Interviewer: A proline sits in the loop joining two strands of our target, the Streptomyces pyrroloquinoline quinone biosynthesis protein PqqD.

The target sequence is: MNGAPARCWRLRRGVRLGHDPVRRTPVLLHPEGVLLLNETAAAILRVCQDTAGAAEIEDVLAERYDTVDTEEVEAFLAALAARHLLEPVTSAQTSAPGGAGPESGRHCGG

The starting minibinder, 77 residues long, is: MEISLIDDLIEFFKKNGFEEQAEILKEYKEEYGNSGLMDFLKEKGFKEHIKIVKEQAKIEGDELLLMMAEYLEDNIN

The predicted pose of the binder on its target:
Amino acid sequence: MNGAPARCWRLRRGVRLGHDPVRRTPVLLHPEGVLLLNETAAAILRVCQDTAGAAEIEDVLAERYDTVDTEEVEAFLAALAARHLLEPVTSAQTSAPGGAGPESGRHCGG
Amino acid sequence: MEISLIDDLIEFFKKNGFEEQAEILKEYKEEYGNSGLMDFLKEKGFKEHIKIVKEQAKIEGDELLLMMAEYLEDNIN
């Protein structure tokens, strides 16, 4: 894996988005604890349940917010990746025919 | 803000008279912290104790504890 930011992201196995009905707040459950999320974080991670690219995440956020700070989104994704809650994904659904190449699938559906 | 699963389990077991289970988890935390908790719970056979956590959370109306217990069940079974 090179040092460039990943283009596609997915929640790691065993990490699950949920909702605390008492606090009315989204949460991220993982093997060591429960992370309480704000609405922006939840919107980002909801897209990442199936695999998401930066453009896809920014599009979803732009539908909800007047301004989308790309650097903050990237920092958030990197922070979760550093905690092993989020992982980079090589997408096979956009790769070369047959899905044979190990570096294929750098796209998440576009 | 983040809530620790092992800390909440230790507290639950102390509060509800499961002193042995609380001590087992306390000793684990002292040596390994939060790491490997799911494998440890599975290996030590905590499945029935997690079911007790779930049922008590329902009785008390503690929705966050219930969600944590359901998550734990899904990951150790």

How does the binder meet that proline?

Designer: Binder M38 and Y71 rest against the proline, target P31. Nearby, the binder's first residues pair with the target strand carrying V34, and its fifth helix crosses target V27 and L29. All structures and outcomes here are computed predictions, untested by experiment.

Interviewer: Rate E2P, I3K and L37Q together as changes to the binder. E2 contacts target H30, L35 and R83, I3 pairs with target V34's backbone, and L37 grazes target P31.

Designer: Very harmful, the predictions say. No reliable binding pose emerges. Proline removes the salt bridge to target R83 and may distort the strand, but no change can be blamed individually.

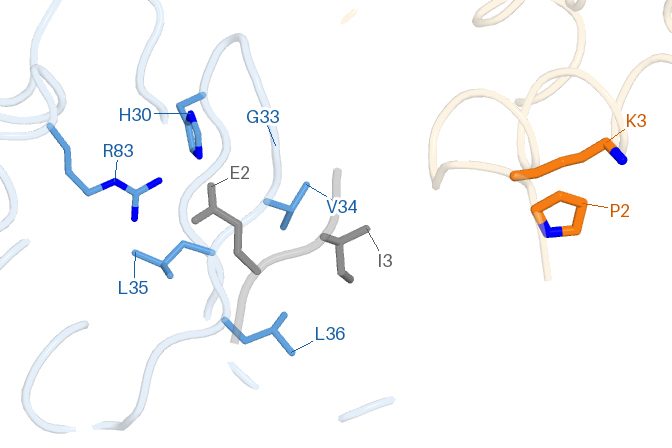
E2P and I3K are overlaid on the earlier pose, with old side chains gray, new ones orange, and target residues, including H30, V34 and R83, blue. Throughout, dashed lines are the polar contacts of just the one model drawn; the text follows the consensus of the predictions, so the two can differ.

Interviewer: Binder E70 has no lasting target contact. Would E70P help or hurt the interaction?

Designer: Hurt badly, by prediction, leaving the binder's placement uncertain. Proline lacks a backbone amide hydrogen and probably disrupts the fifth helix.

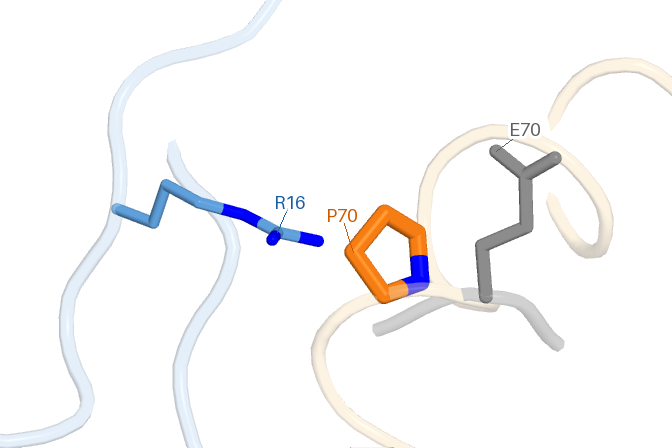
E70P is overlaid on the earlier pose near target R16.

Interviewer: Binder L5 touches target E32 and G33, M38 touches target P31, and M67 touches target H19, V27 and L29. Do L5F, M38I and M67L improve complementarity?

Designer: No, predicted binding worsens. F5 adds target P31 and V34, I38 keeps target P31, and L67 retains only target L29. This variant cannot separate their effects.

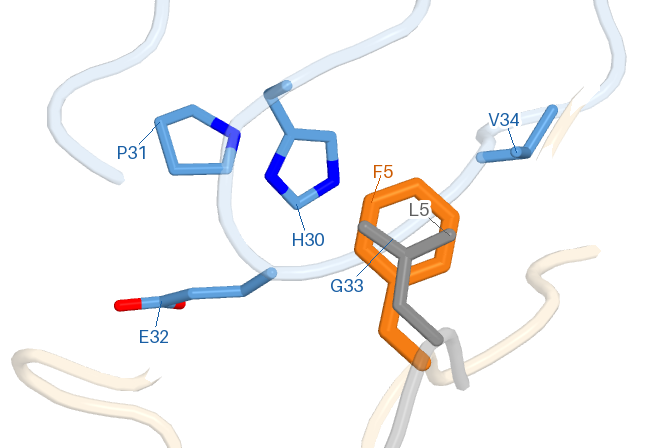
L5F is shown with target P31, E32, G33 and V34.

Interviewer: Binder N34 leans on target E32. True or false: N34L would boost affinity.

Designer: False; predicted affinity drops sharply, with no convincing pose. A polar side chain probably better suits this loop and the neighboring charge.

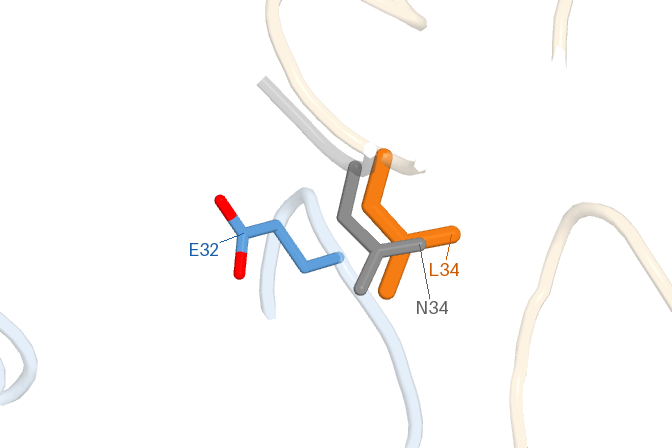
N34L is shown beside target E32.

Interviewer: Evaluate the effect of L5R on affinity. The leucine lies against target E32 and G33, with a backbone hydrogen bond to the former.

Designer: Modelled affinity decreases greatly, and no dependable complex forms. Despite the target's nearby glutamate, this spot seems to need a nonpolar side chain.

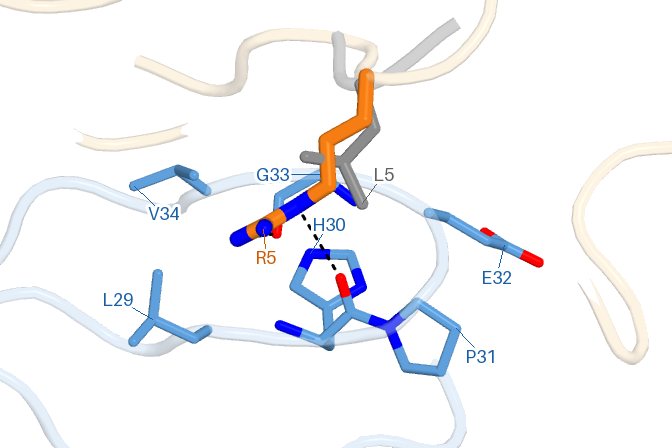
L5R is shown with target residues L29 through V34.

Interviewer: Binder I3 bonds to target V34 through its backbone. Would the I3M variant bind weaker than the working design, or stronger?

Designer: Far weaker is the prediction, with no settled pose. Isoleucine branches close to the backbone, favoring strands, so methionine may support the pairing less well.

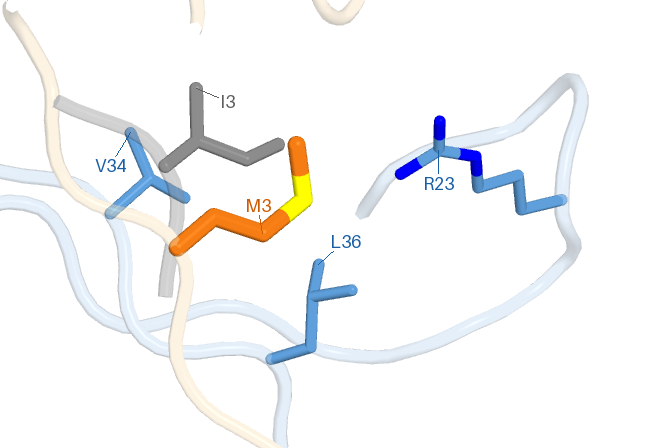
I3M is shown with target R23, V34 and L36.

Interviewer: Rate M67E, which replaces the methionine covering target H19, V27 and L29.

Designer: It is expected to be very harmful. The binder finds no clear placement, probably because burying a charge against valine and leucine is costly. The starting sequence remains the working design.

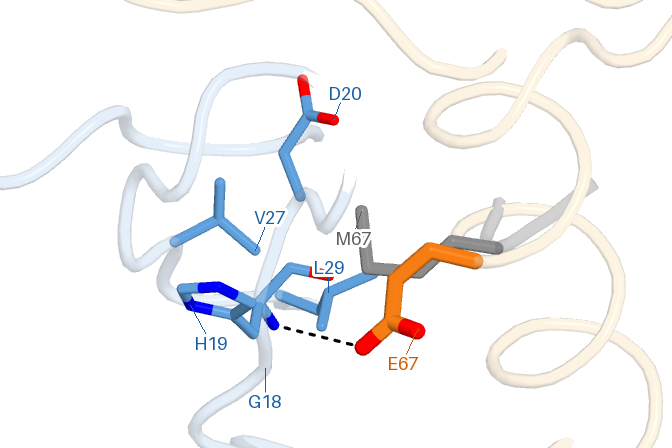
M67E is shown with target H19, V27 and L29.

Interviewer: Binder M1 nestles against target L36 and hydrogen-bonds to its backbone. Would M1Q help or hurt?

Designer: Help, according to the predictions, so it joins the working design. Q1 keeps the backbone bond but loses the packing here. Those contacts don't explain the gain.

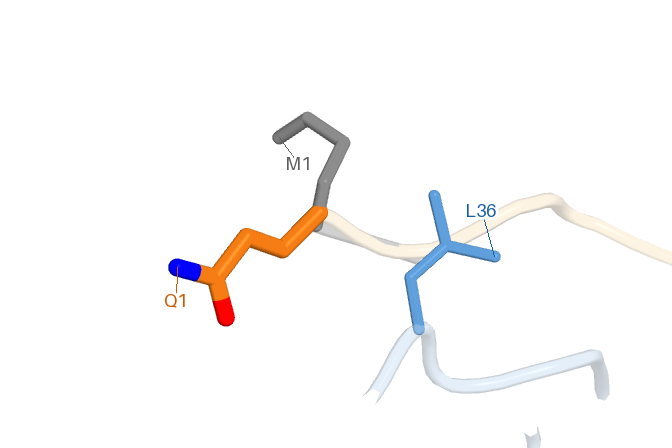
M1Q is shown beside target L36.

Interviewer: Binder N75 only brushes target G14 and R16. Does N75M improve complementarity?

Designer: Yes, predicted binding improves, and the change is kept. M75 settles against target G14, whose lack of a side chain may leave backbone for methionine to cover. Elsewhere, binder L64 gains target D20, while binder E63 and M67 lose target V22 and H19, respectively.

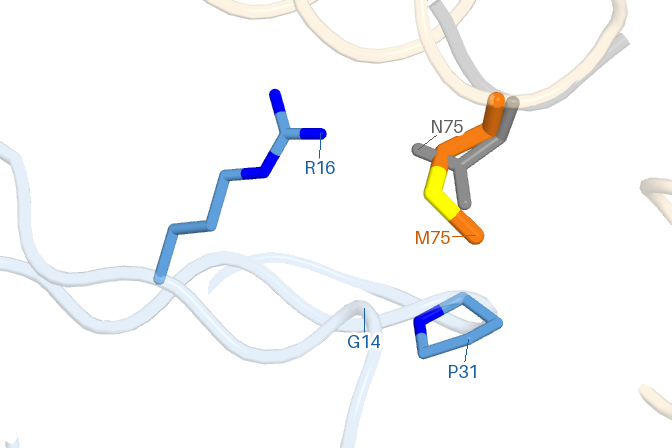
N75M is shown with target G14, R16 and P31.

Interviewer: Binder S4 hardly reaches target E32. True or false: S4N would boost affinity.

Designer: False; computed affinity falls steeply. N4 makes the same faint contact, so the contacts offer no explanation.

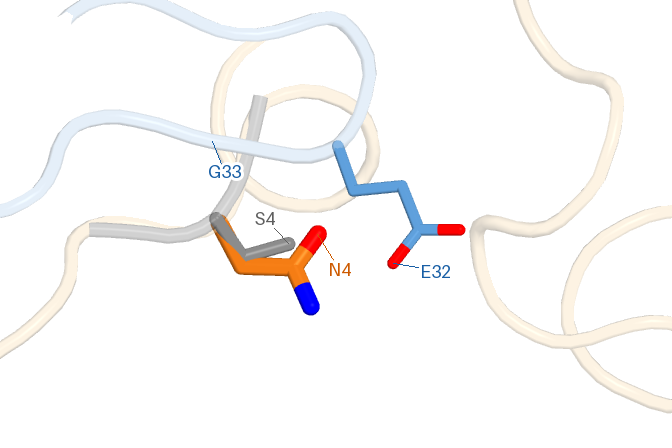
S4N is shown with target E32 and G33.

Interviewer: Evaluate Y71W. The tyrosine hydrogen-bonds to target G14's backbone and sits among target G14, R16, L29, H30 and P31.

Designer: Predicted affinity decreases greatly, and the pose becomes uncertain. Tryptophan is larger and lacks the hydroxyl, so it probably matches neither the space nor the hydrogen bond.

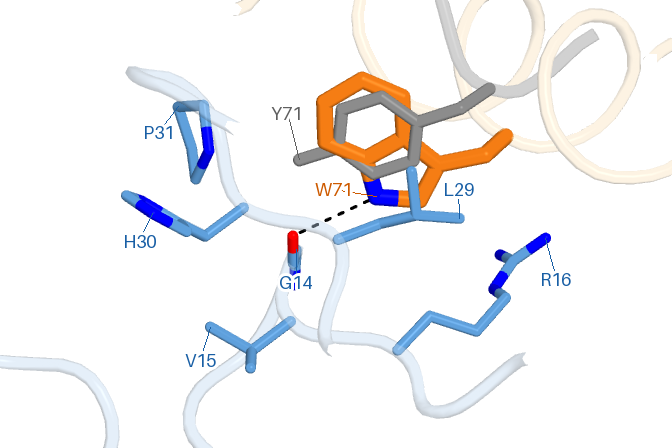
Y71W is shown with target G14, R16, L29, H30 and P31.

Interviewer: Binder E2 hydrogen-bonds to target H30, touches target L35 and forms a salt bridge with target R83. Would E2H bind weaker or stronger?

Designer: Much weaker, as modelled. H2 keeps the hydrogen bond and lies against target H30, G33 and L35, but the salt bridge disappears. Extra packing apparently cannot replace the negative charge.

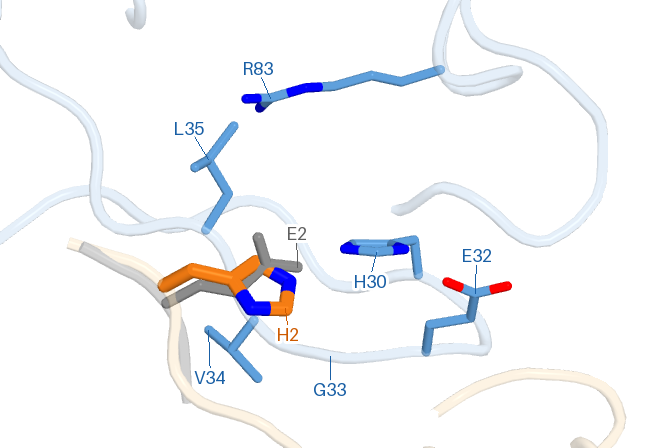
E2H is shown with target H30, G33, L35 and R83.

Interviewer: Rate M67L alone. The methionine now contacts target G18, V27 and L29.

Designer: Neutral, by prediction, so methionine stays. L67 touches only target L29, yet a nonpolar side chain of similar size seems sufficient.

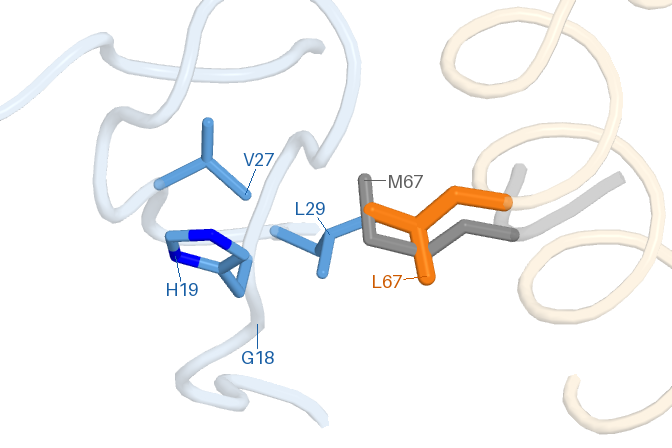
M67L is shown with target G18, H19, V27 and L29.

Interviewer: Binder M75 covers target G14. Would M75D help or hurt?

Designer: It is predicted to hurt severely, leaving no trustworthy pose. Aspartate is short, charged and poor at forming helices, so it probably cannot supply that cover, even with target R16 nearby to attract it.

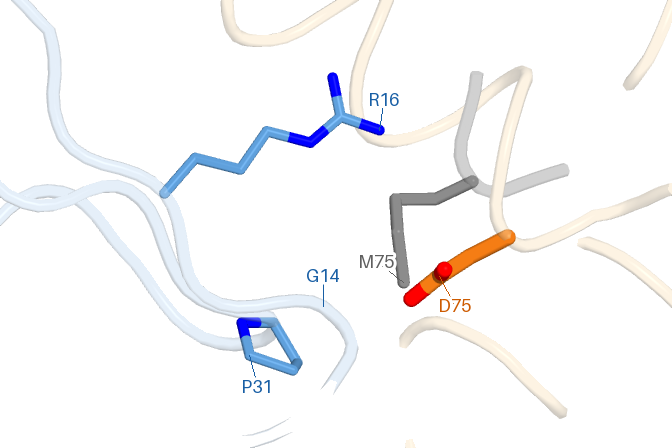
M75D is shown with target G14, R16 and P31.

Interviewer: Binder L37 skims target P31. Does L37I improve complementarity?

Designer: No, predicted binding is essentially unchanged, and leucine stays. I37 is equally peripheral, though binder L64 loses target D20. So marginal a contact may not distinguish the isomers.

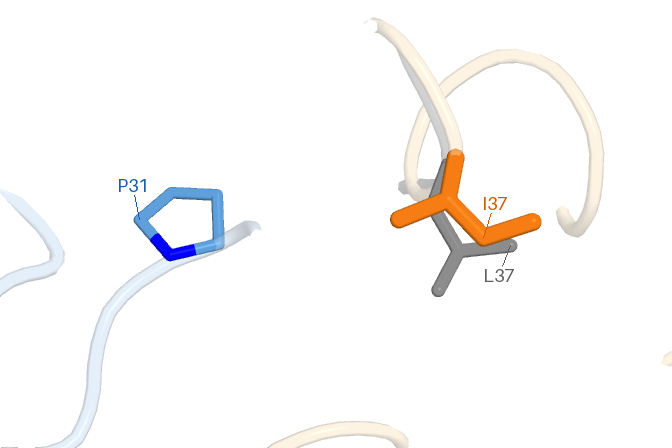
L37I is shown beside target P31.

Interviewer: True or false: L5F, S35K and M67L together would boost affinity. L5 touches target E32 and G33, S35 grazes target E32, and M67 meets target G18, V27 and L29.

Designer: True, predicted affinity goes up, and all three are kept. F5 retains its backbone bond and adds target P31 and V34, K35 just brushes target E32, and L67 shifts to target H19. Binder E63 regains target V22, while binder L64 loses target D20.

The ring's broader coverage may help, as may lysine's charge near glutamate. But L5F and M67L fare worse alongside M38I in the starting design, so no single change earns the credit.

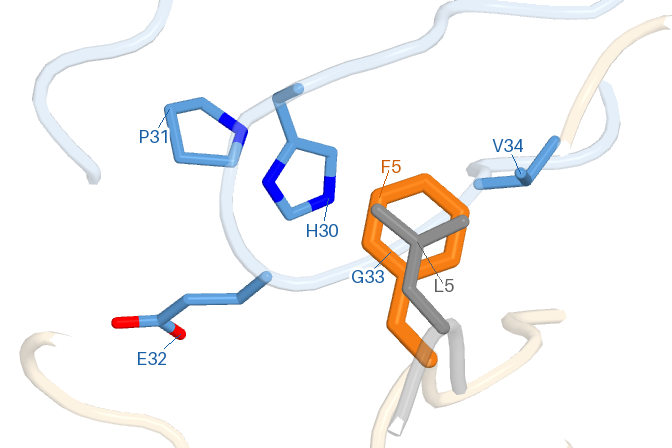
L5F is shown with target residues H30 through V34.

Interviewer: Evaluate L67F, replacing the leucine that rests on target H19.

Designer: Computed affinity decreases greatly, so leucine stays. F67 reaches target G18, V27 and L29, and binder I3 gains packing against target V34. However, binder E63, M68 and Y71 lose target V22, V34 and P31, respectively. The bulky ring may push the helix out of position.

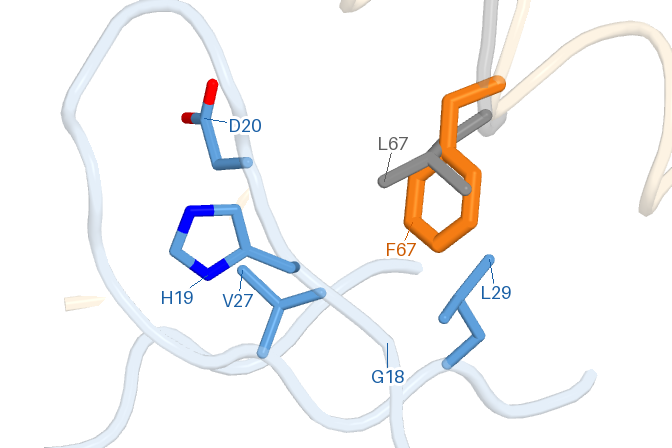
L67F is shown with target G18, H19, V27 and L29.

Interviewer: Which design comes out best overall?

Designer: The one carrying M1Q, L5F, S35K, M67L and N75M. It is predicted to bind far better than the start, with a confidently modelled interface.

Its sequence is: QEISFIDDLIEFFKKNGFEEQAEILKEYKEEYGNKGLMDFLKEKGFKEHIKIVKEQAKIEGDELLLLMAEYLEDMIN

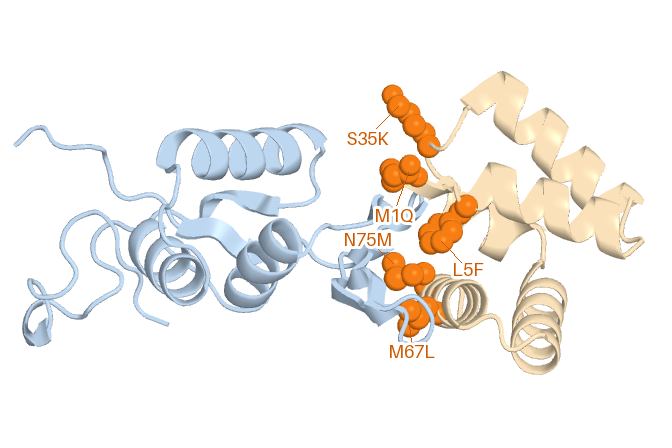
The final complex shows the target in pale blue, the binder in pale orange, and side chains differing from the start as orange spheres.

Interviewer: What does this target want from a binder?

Designer: The predictions favor a short strand paired with the backbone of target V34 and L36. That segment prefers glutamine to methionine at binder position 1, glutamate at 2 for target H30 and R83, branched isoleucine at 3, and serine at 4. Around the target's proline loop, they favor a nonpolar residue at binder position 5 and polar asparagine at 34.

Along the binder's fifth helix, they favor a medium-sized nonpolar side chain at 67, tyrosine at 71, and methionine at 75 over target G14. Binder D62 and D74 form salt bridges with target R23 and R16, though no variant tests them. The predictions argue against proline within that helix, arginine at 5, acids at 67 or 75, losing the acid at 2, and oversized rings at 67 or 71.